Swapping side chains on a minibinder against a YopX domain protein

The target was a YopX protein domain-containing protein.

Target sequence: MYDRTITVFNRSGSEKNGFVWFPTIIDGVDLVVDKGAVMAKTGLSDADKANLHIRYISIEGRPLVEGKSYLLPKEWNAQTYEGKMLSITFNEGHDFFIEGEYPEEVIVEDESIYANGLLSYMKSKYDNVFKINTVGKYNLIPHFEIGGE

Starting minibinder: MSEREEERERKERQIRQYEVQIVYRLYQIKKLIKHLPHPDEYTRELIIEEIAQLFKRVAKNLEKIRELEKELEKQ

Co-folded model of the target and the binder:
């Protein structure tokens, strides 16, 4: 059911130059979380896992999510600062999302204020914080299927 | 630059980010409205939902700007 809200954090920059995070609040997503504690009881993995479905609209050949143009990860990283603010990507191994809305929805320009980076800070403070590890894009029923841990 | 001046500049940058978001969201609403007579019913319903969500986000952007402006007046 597409009745949940999440915030995606798109990562720009490098370890050398520092990482900058561009958040996007996305309403109306389908989020299913498999808790690691339940899986650990069965002798399987003890990591929490998320299955996230995000619908997109194709307008003039461009996929849109929350009004932003979807760009492939390398295309997004090639955008200007303003271009990154106005577009969205889902970069496996780099981007993450949280359940709920990040209330400020402003760019995190300096993650060094967090001892081990933004992702680690978010995981230490909140439940349901997931690094994106798989992304599928489907065209017949337009949506993304995103796996996270 | 003093700590007070740094905090003021940070809030002013946040206001500018919200203003850019508002302009872009209004532009996307206008674009989506133009495509409302879409031949696919599923797409039409999703366009309607997206427009409504974008208006809600614009309203939240305006609220955040108002809050930040009040904080700046106290400095």
């Amino acid at each position: 059911m597409y009745d949940r809200t999440i915030t995606v954090f798109n990562r720009s920059g490098s370890e050398k130059n520092g990482f900058v995070w561009f958040p996007t609040i996305i309403d109306g997503v389908d989020l299913v979380v498999d808790k690691g504690a339940v899986m650990a009881k069965t002798g399987l993995s003890d990591a929490d896992k998320a299955n996230l479905h995000i619908r997109y609209i194709s307008i003039e050949g461009r996929p849109l999510v929350e009004g932003k143009s979807y760009l492939l990860p390398k295309e997004w990283n090639a955008q200007t600062y303003e271009g990154k603010m106005l577009s969205i990507t889902f970069n496996e191994g780099h981007d993450f999302f949280i359940e709920g809305e990040y209330p400020e929805e402003v760019i995190v320009e300096d993650e060094s204020i967090y001892a081990n980076g933004l992702l680690s800070y978010m995981k230490s403070k909140y439940d349901n914080v997931f690094k994106i590890n798989t992304v599928g894009k489907y065209n017949l029923i337009p949506h993304f299927e995103i796996g996270g841990e | 630059m003093s700590e007070r001046e740094e905090e003021r500049e940070r809030k002013e940058r946040q206001i500018r980010q919200y203003e850019v978001q508002i302009v872009y969201r209004l532009y996307q609403i206008k674009k989506l409205i133009k495509h409302l007579p879409h031949p696919d019913e599923y797409t039409r319903e999703l366009i309607i939902e997206e427009i409504a969500q974008l208006f809600k986000r614009v309203a939240k952007n305006l609220e955040k700007i108002r809050e930040l402006e009040k904080e700046l007046e106290k400095q």

Every structure and binding effect described here was predicted by computation, not measured.

1. The first design made the binder swaps Lys31→Glu/Arg57→Leu. Lys31 had touched target Ile59 and paired with Glu60, while Arg57 lay against target Ile25 and formed salt bridges with Asp27 and Glu101. The modelled interface deteriorated, leaving the starting sequence as the incumbent. Glu31 found no steady partner and Leu57 only grazed target Glu66, so losing positive charges that faced acidic residues was the likely cost.

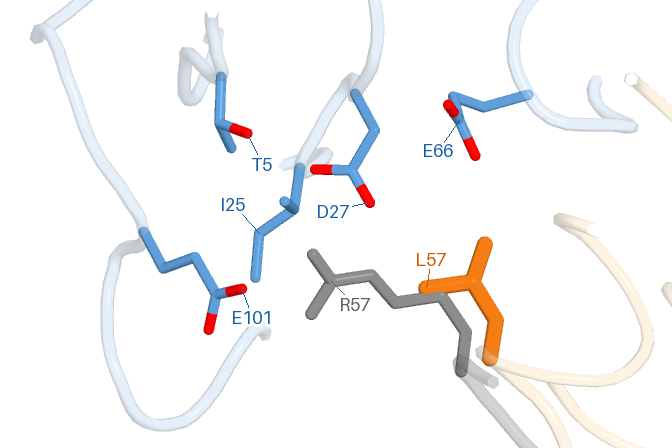
Arg57→Leu near target Ile25, Asp27 and Glu101, with the old side chain gray, the new one orange and target residues blue. In every panel, a dashed line is a polar contact in that particular model; only those that persist from model to model count as bonds in the text.

2. Leu46→Lys/Glu49→Asn/Asn61→Asp changed the binder's second helix, where Leu46 rested on target Arg55 and Ile57, Glu49 paired with Arg55, and Asn61 brushed Glu105. The design scored below the incumbent. Lys46 kept only Ile57, and the other two made no steady contact. Trading away a salt bridge while adding positive charge near Arg55 probably hurt.

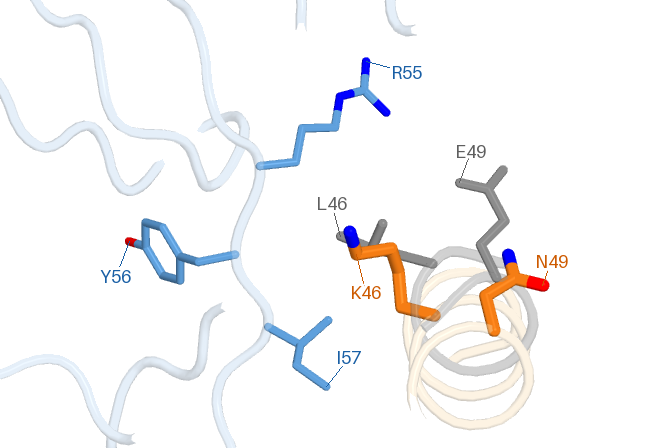
Leu46→Lys/Glu49→Asn beside target Arg55 and Ile57.

3. Gln17→Val/Leu54→Asn replaced a first-helix glutamine that touched target Met85 and hydrogen-bonded to the Ile107 backbone, plus a leucine lying on target Gly67. The pair was predicted to diminish binding. Val17 retained Met85, but its side chain could not hydrogen-bond, and Asn54 hardly reached the target. Either loss could have mattered.

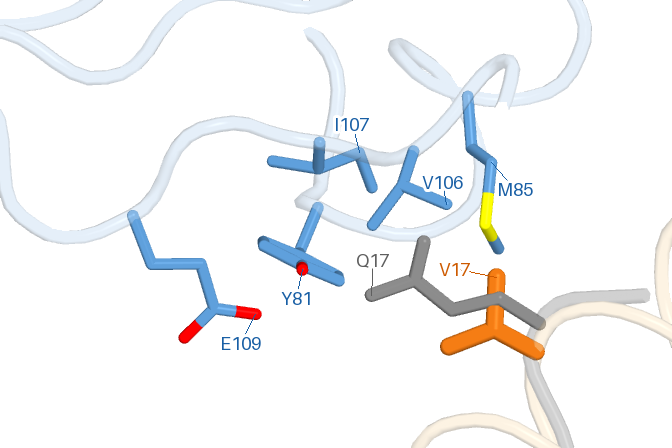
Gln17→Val near target Met85 and Ile107.

4. Leu46→Tyr/Gln53→Met altered the residues covering target Arg55 and Ile57, and target Asp27, respectively. It scored level with the incumbent and was not kept. Tyr46 added target Tyr56 and a hydrogen bond to the Arg55 backbone, and Met53 added Glu66, but contacts lost elsewhere may have offset these gains.

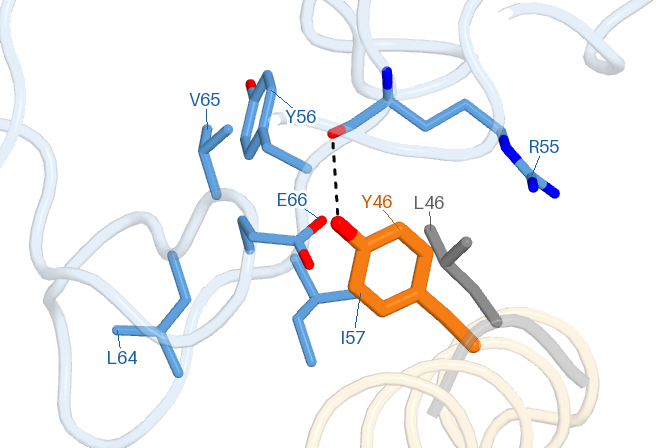
Leu46→Tyr with target Arg55, Tyr56 and Ile57.

5. Tyr42→Met/Arg57→Gln replaced a second-helix tyrosine that skimmed target Arg55, Ile141 and Pro142, and the arginine bridging Asp27 and Glu101. By the model, this design was far less likely to bind. It could not be placed reliably on the target. The missing arginine charge was the likelier cause, given how little Tyr42 had touched.

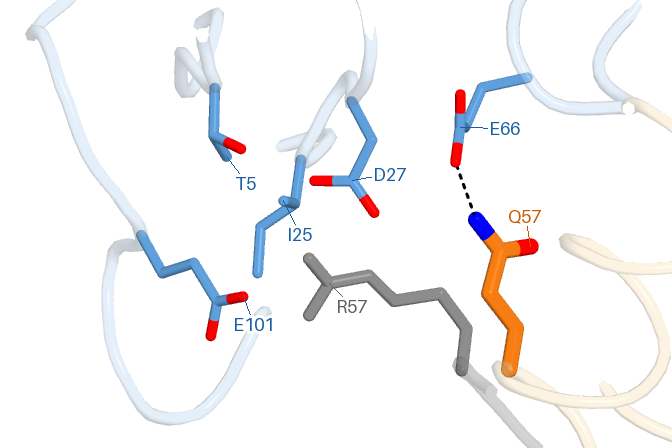
Arg57→Gln with target Ile25, Asp27 and Glu101.

6. Arg25→Lys/Gln28→Leu changed the first helix, where Arg25 paired with target Glu105 and Gln28 hydrogen-bonded to the target's Gly67 backbone. The modelled interface improved, and this became the incumbent. Lys25 preserved the salt bridge, while Leu28 nestled against target Gly67, Lys68 and Leu86. That broader nonpolar contact plausibly helped, although neither swap was tried alone.

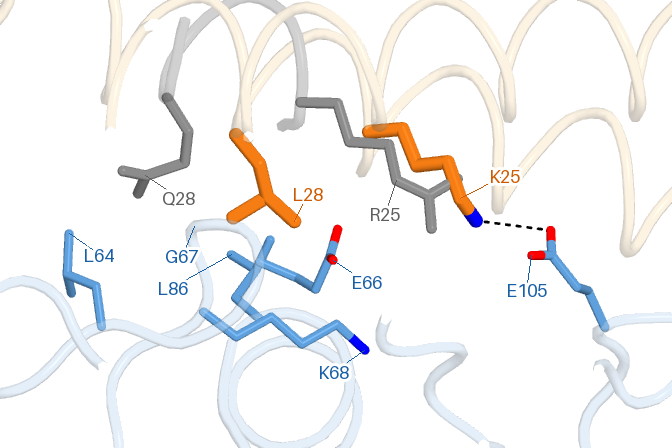
Arg25→Lys/Gln28→Leu among target Gly67, Lys68, Leu86 and Glu105.

7. Before Glu50→Arg/Leu54→Tyr, the glutamate leaned on target Ile57 and the leucine just reached target Glu66. The result scored below the incumbent. Arg50 hydrogen-bonded to the backbone of target Arg55 but brought two positive charges together. The binder also shifted, and its Gln17 and Tyr18 lost hydrogen bonds to the target backbone, which may have contributed.

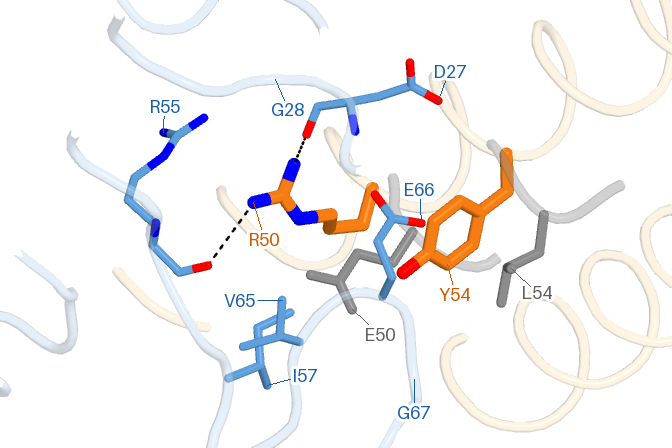
Glu50→Arg/Leu54→Tyr near target Arg55, Ile57 and Glu66.

8. Gln21→Leu/Tyr24→Trp exchanged a glutamine lightly touching target Met85 and Glu105, and a tyrosine spanning Glu82, Met85 and Leu86 on a target helix. Predicted binding diminished. Leu21 met Glu105, but Trp24 lost Met85, and binder Gln17 lost its bond to the target backbone. The bulkier ring may have fitted this patch less well.

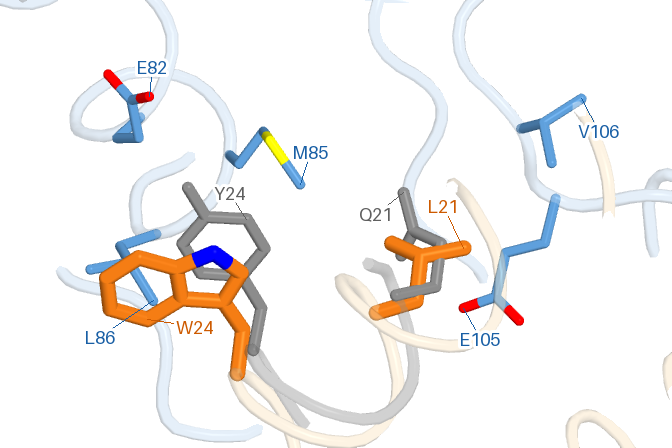
Gln21→Leu/Tyr24→Trp with target Glu82, Met85, Leu86 and Glu105.

9. Leu28→Pro/Tyr42→Leu replaced the leucine seated on target Gly67, Lys68 and Leu86, and a tyrosine grazing target Arg55. The modelled interface deteriorated sharply. Pro28 held only Gly67, Leu42 had no lasting contact, and binder Tyr27 and Lys31 lost contacts too. Proline lacks a backbone NH and probably disturbed the first helix.

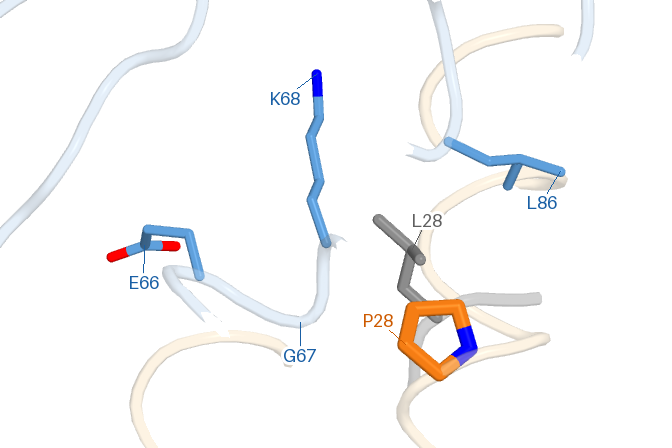
Leu28→Pro beside target Gly67, Lys68 and Leu86.

10. Gln17→Asn/Lys25→Leu/Arg57→Ile changed the partners of the target's Ile107 backbone, Glu105, and the Asp27 and Glu101 pair, respectively. The design scored far below the incumbent, with no dependable binding arrangement. Removing two salt-bridging residues from an acidic interface was a plausible cause, though shortening residue 17 could also have counted.

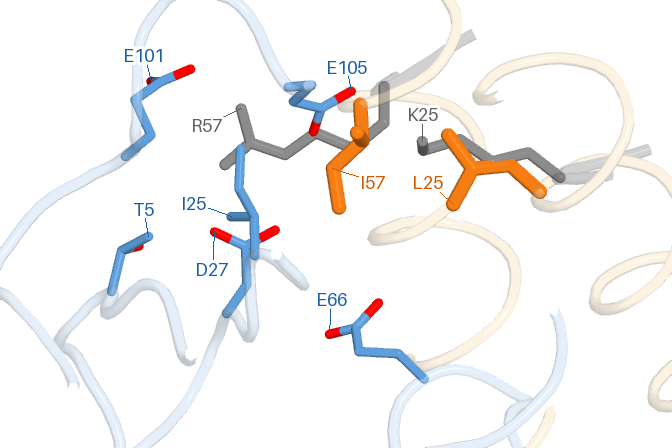
Lys25→Leu/Arg57→Ile laid onto the earlier design's pose, with target Asp27, Glu101 and Glu105.

11. Thr43→Glu/Glu50→Arg/Asn61→Lys involved two residues at target Ile57, Thr43 only marginally, and an asparagine hydrogen-bonded to target Glu105. The model rated it less likely to bind. Glu43 stayed peripheral, Lys61 paired with Glu105, and Arg50 again sat near target Arg55. That repulsion may have mattered, as may contacts lost by binder Gln17, Tyr18 and Leu28.

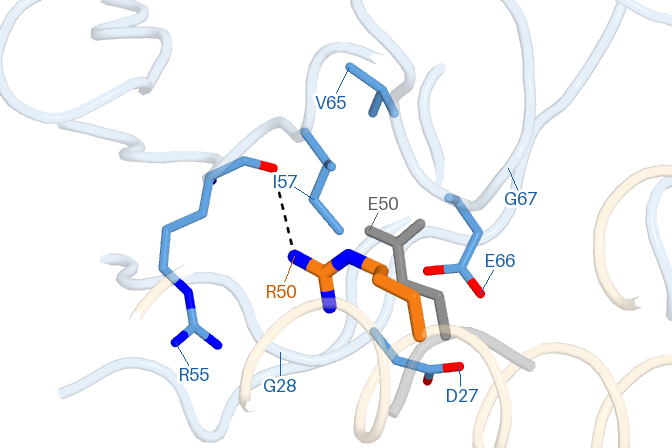
Glu50→Arg near target Arg55 and Ile57.

12. Tyr18→Ser/Arg57→Ala shortened two large side chains. Tyr18 had covered target Glu104 and Val106 and bonded to the Pro103 and Glu104 backbones, while Arg57 held target Asp27 and Glu101. Predicted binding diminished greatly, and no trustworthy complex emerged. This fitted an anchoring role for Arg57, although the tyrosine's share could not be separated.

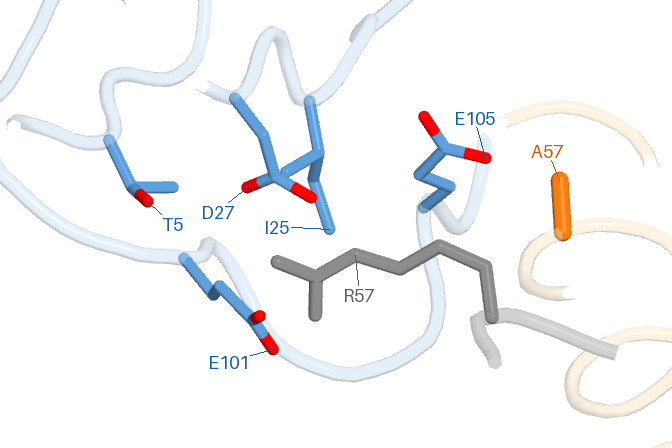
Arg57→Ala with target Ile25, Asp27 and Glu101.

13. Tyr27→Phe/Leu46→Glu replaced a tyrosine on target Leu86 and the leucine on target Arg55 and Ile57. It scored far below the incumbent. Neither new residue held a contact, and the binder moved on the target. A carboxylate probably made a poor substitute for leucine against nonpolar Ile57, but the phenylalanine may have shared the blame.

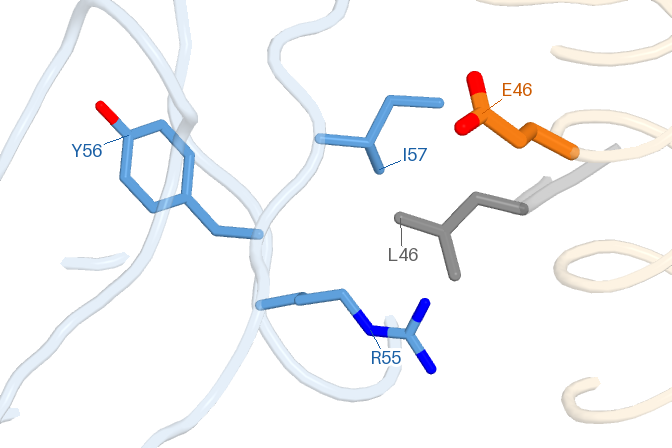
Leu46→Glu beside target Arg55 and Ile57.

14. Tyr24→His/Glu50→Arg/Lys64→Tyr changed the ring on target Glu82, Met85 and Leu86, the glutamate on Ile57, and a lysine skimming Pro103. Predicted binding was essentially unchanged, and the incumbent stayed. His24 kept the tyrosine's partners and hydrogen-bonded to Glu82, while Tyr64 remained marginal. Arg50 still neighbored target Arg55 but now paired with Glu66, perhaps offsetting the repulsion.

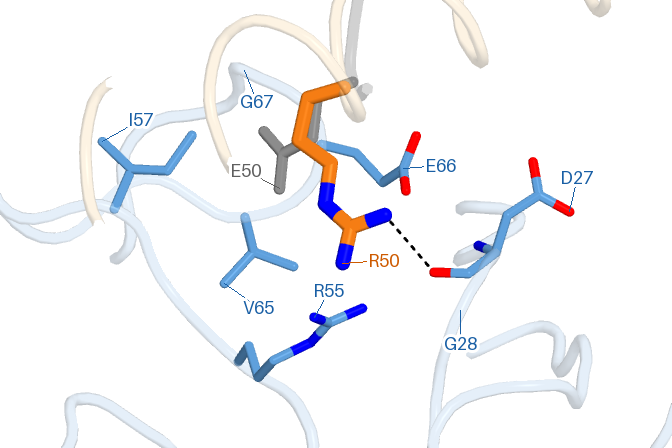
Glu50→Arg among target Asp27, Arg55, Ile57 and Glu66.

15. Tyr27→Val/Glu50→Asn/Gln53→Arg replaced residues touching target Leu86, Ile57 and Asp27, respectively. The combination was predicted to boost binding and became the incumbent. Those contacts all survived, and Asn50 added a hydrogen bond to the target's Glu66 backbone. A more positive helix face may have suited Asp27 and Glu66, even with Arg53 close to target Arg55.

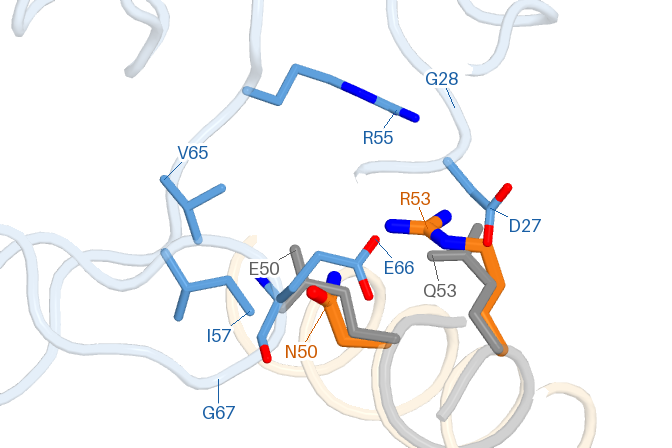
Glu50→Asn/Gln53→Arg with target Asp27, Arg55, Ile57 and Glu66.

16. Val20→Leu/Tyr24→Met concerned a valine that scarcely reached target Tyr81 and Met85, and the tyrosine across Glu82, Met85 and Leu86. The design scored above the incumbent and replaced it. Leu20 settled against Tyr81, Glu82 and Met85, Met24 kept the tyrosine's partners, and binder Gln17 regained a bond to the target's Ile107 backbone, lost in design 15. Leucine's longer reach beside a flexible methionine probably covered the target helix better.

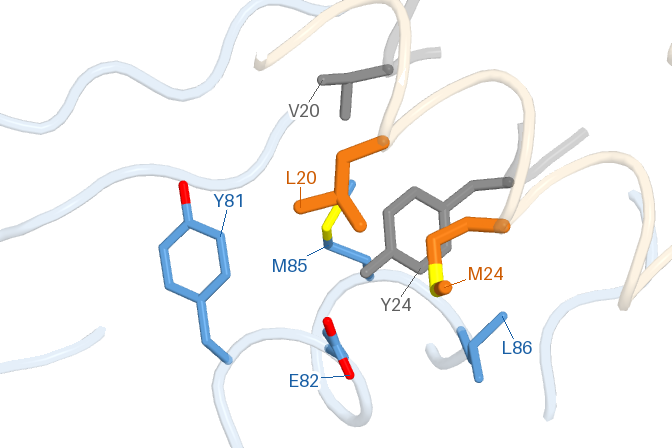
Val20→Leu/Tyr24→Met against target Tyr81, Glu82, Met85 and Leu86.

17. Gln21→Ile/Leu46→Asp replaced a glutamine now touching target Met85 and bonding to the Glu105 backbone, plus the leucine on target Arg55 and Ile57. The modelled interface held about even, and neither swap was kept. Ile21 met target Val106, and Asp46 retained Ile57, unlike the earlier glutamate. The contacts did not explain why losing a hydrogen bond cost so little.

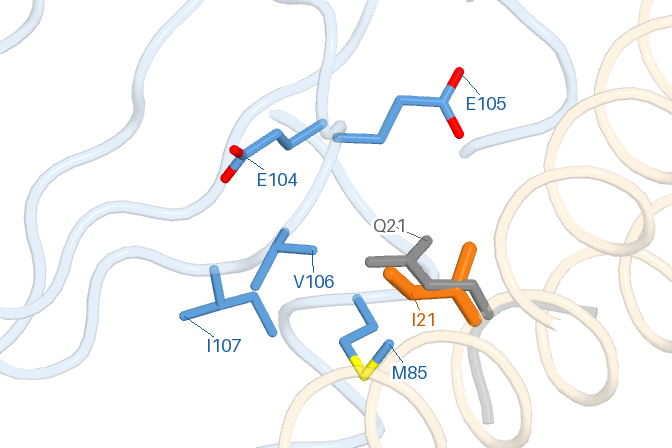
Gln21→Ile near target Met85, Glu105 and Val106.

18. Val23→Lys/His38→Lys changed a first-helix valine with no regular partner and a loop histidine brushing target Ser58. The design was about as likely to bind as the incumbent, by the model, and was set aside. Lys23 only grazed target Glu82 and Lys38 engaged nothing steadily, suggesting that both charges were too peripheral to matter.

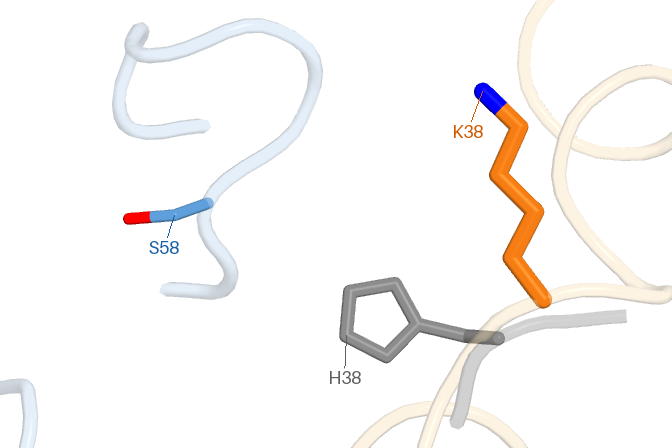
His38→Lys beside target Ser58.

The best was design 16, which scored far above the start and had a confidently predicted interface. It carried Val20→Leu/Tyr24→Met/Arg25→Lys/Tyr27→Val/Gln28→Leu/Glu50→Asn/Gln53→Arg.

Final sequence: MSEREEERERKERQIRQYELQIVMKLVLIKKLIKHLPHPDEYTRELIIENIARLFKRVAKNLEKIRELEKELEKQ

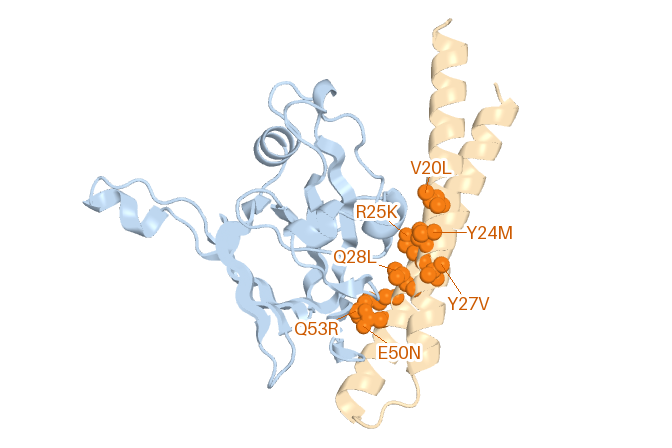
The final complex, with the target pale blue, the binder pale orange and side chains that differ from the start as orange spheres.

On the binder's first helix, the predictions favored a nonpolar stripe of Leu20, Met24, Val27 and Leu28 over target Tyr81, Glu82, Met85 and Leu86, extending to Gly67 and Lys68. Beside it, the best design kept hydrogen-bonding residues at 17, 18 and 21 and a positive charge at 25, facing the target loop from Glu104 to Ile107.

On the second helix, they favored Arg57 between target Asp27 and Glu101: every design lacking it scored lower, though each carried other swaps too. Binder Lys60 also paired with Glu101, Asn50 and Arg53 engaged target Glu66, and Glu49 paired with target Arg55. Position 46 kept its leucine but tolerated tyrosine or aspartate in designs where it still reached target Ile57.

The predictions argued against stripping positive residues from salt bridges, putting proline at 28 and, more tentatively, placing tryptophan at 24 or an arginine without an acidic partner at 50. Since the swaps always came in groups, these preferences were better supported as combinations than one by one.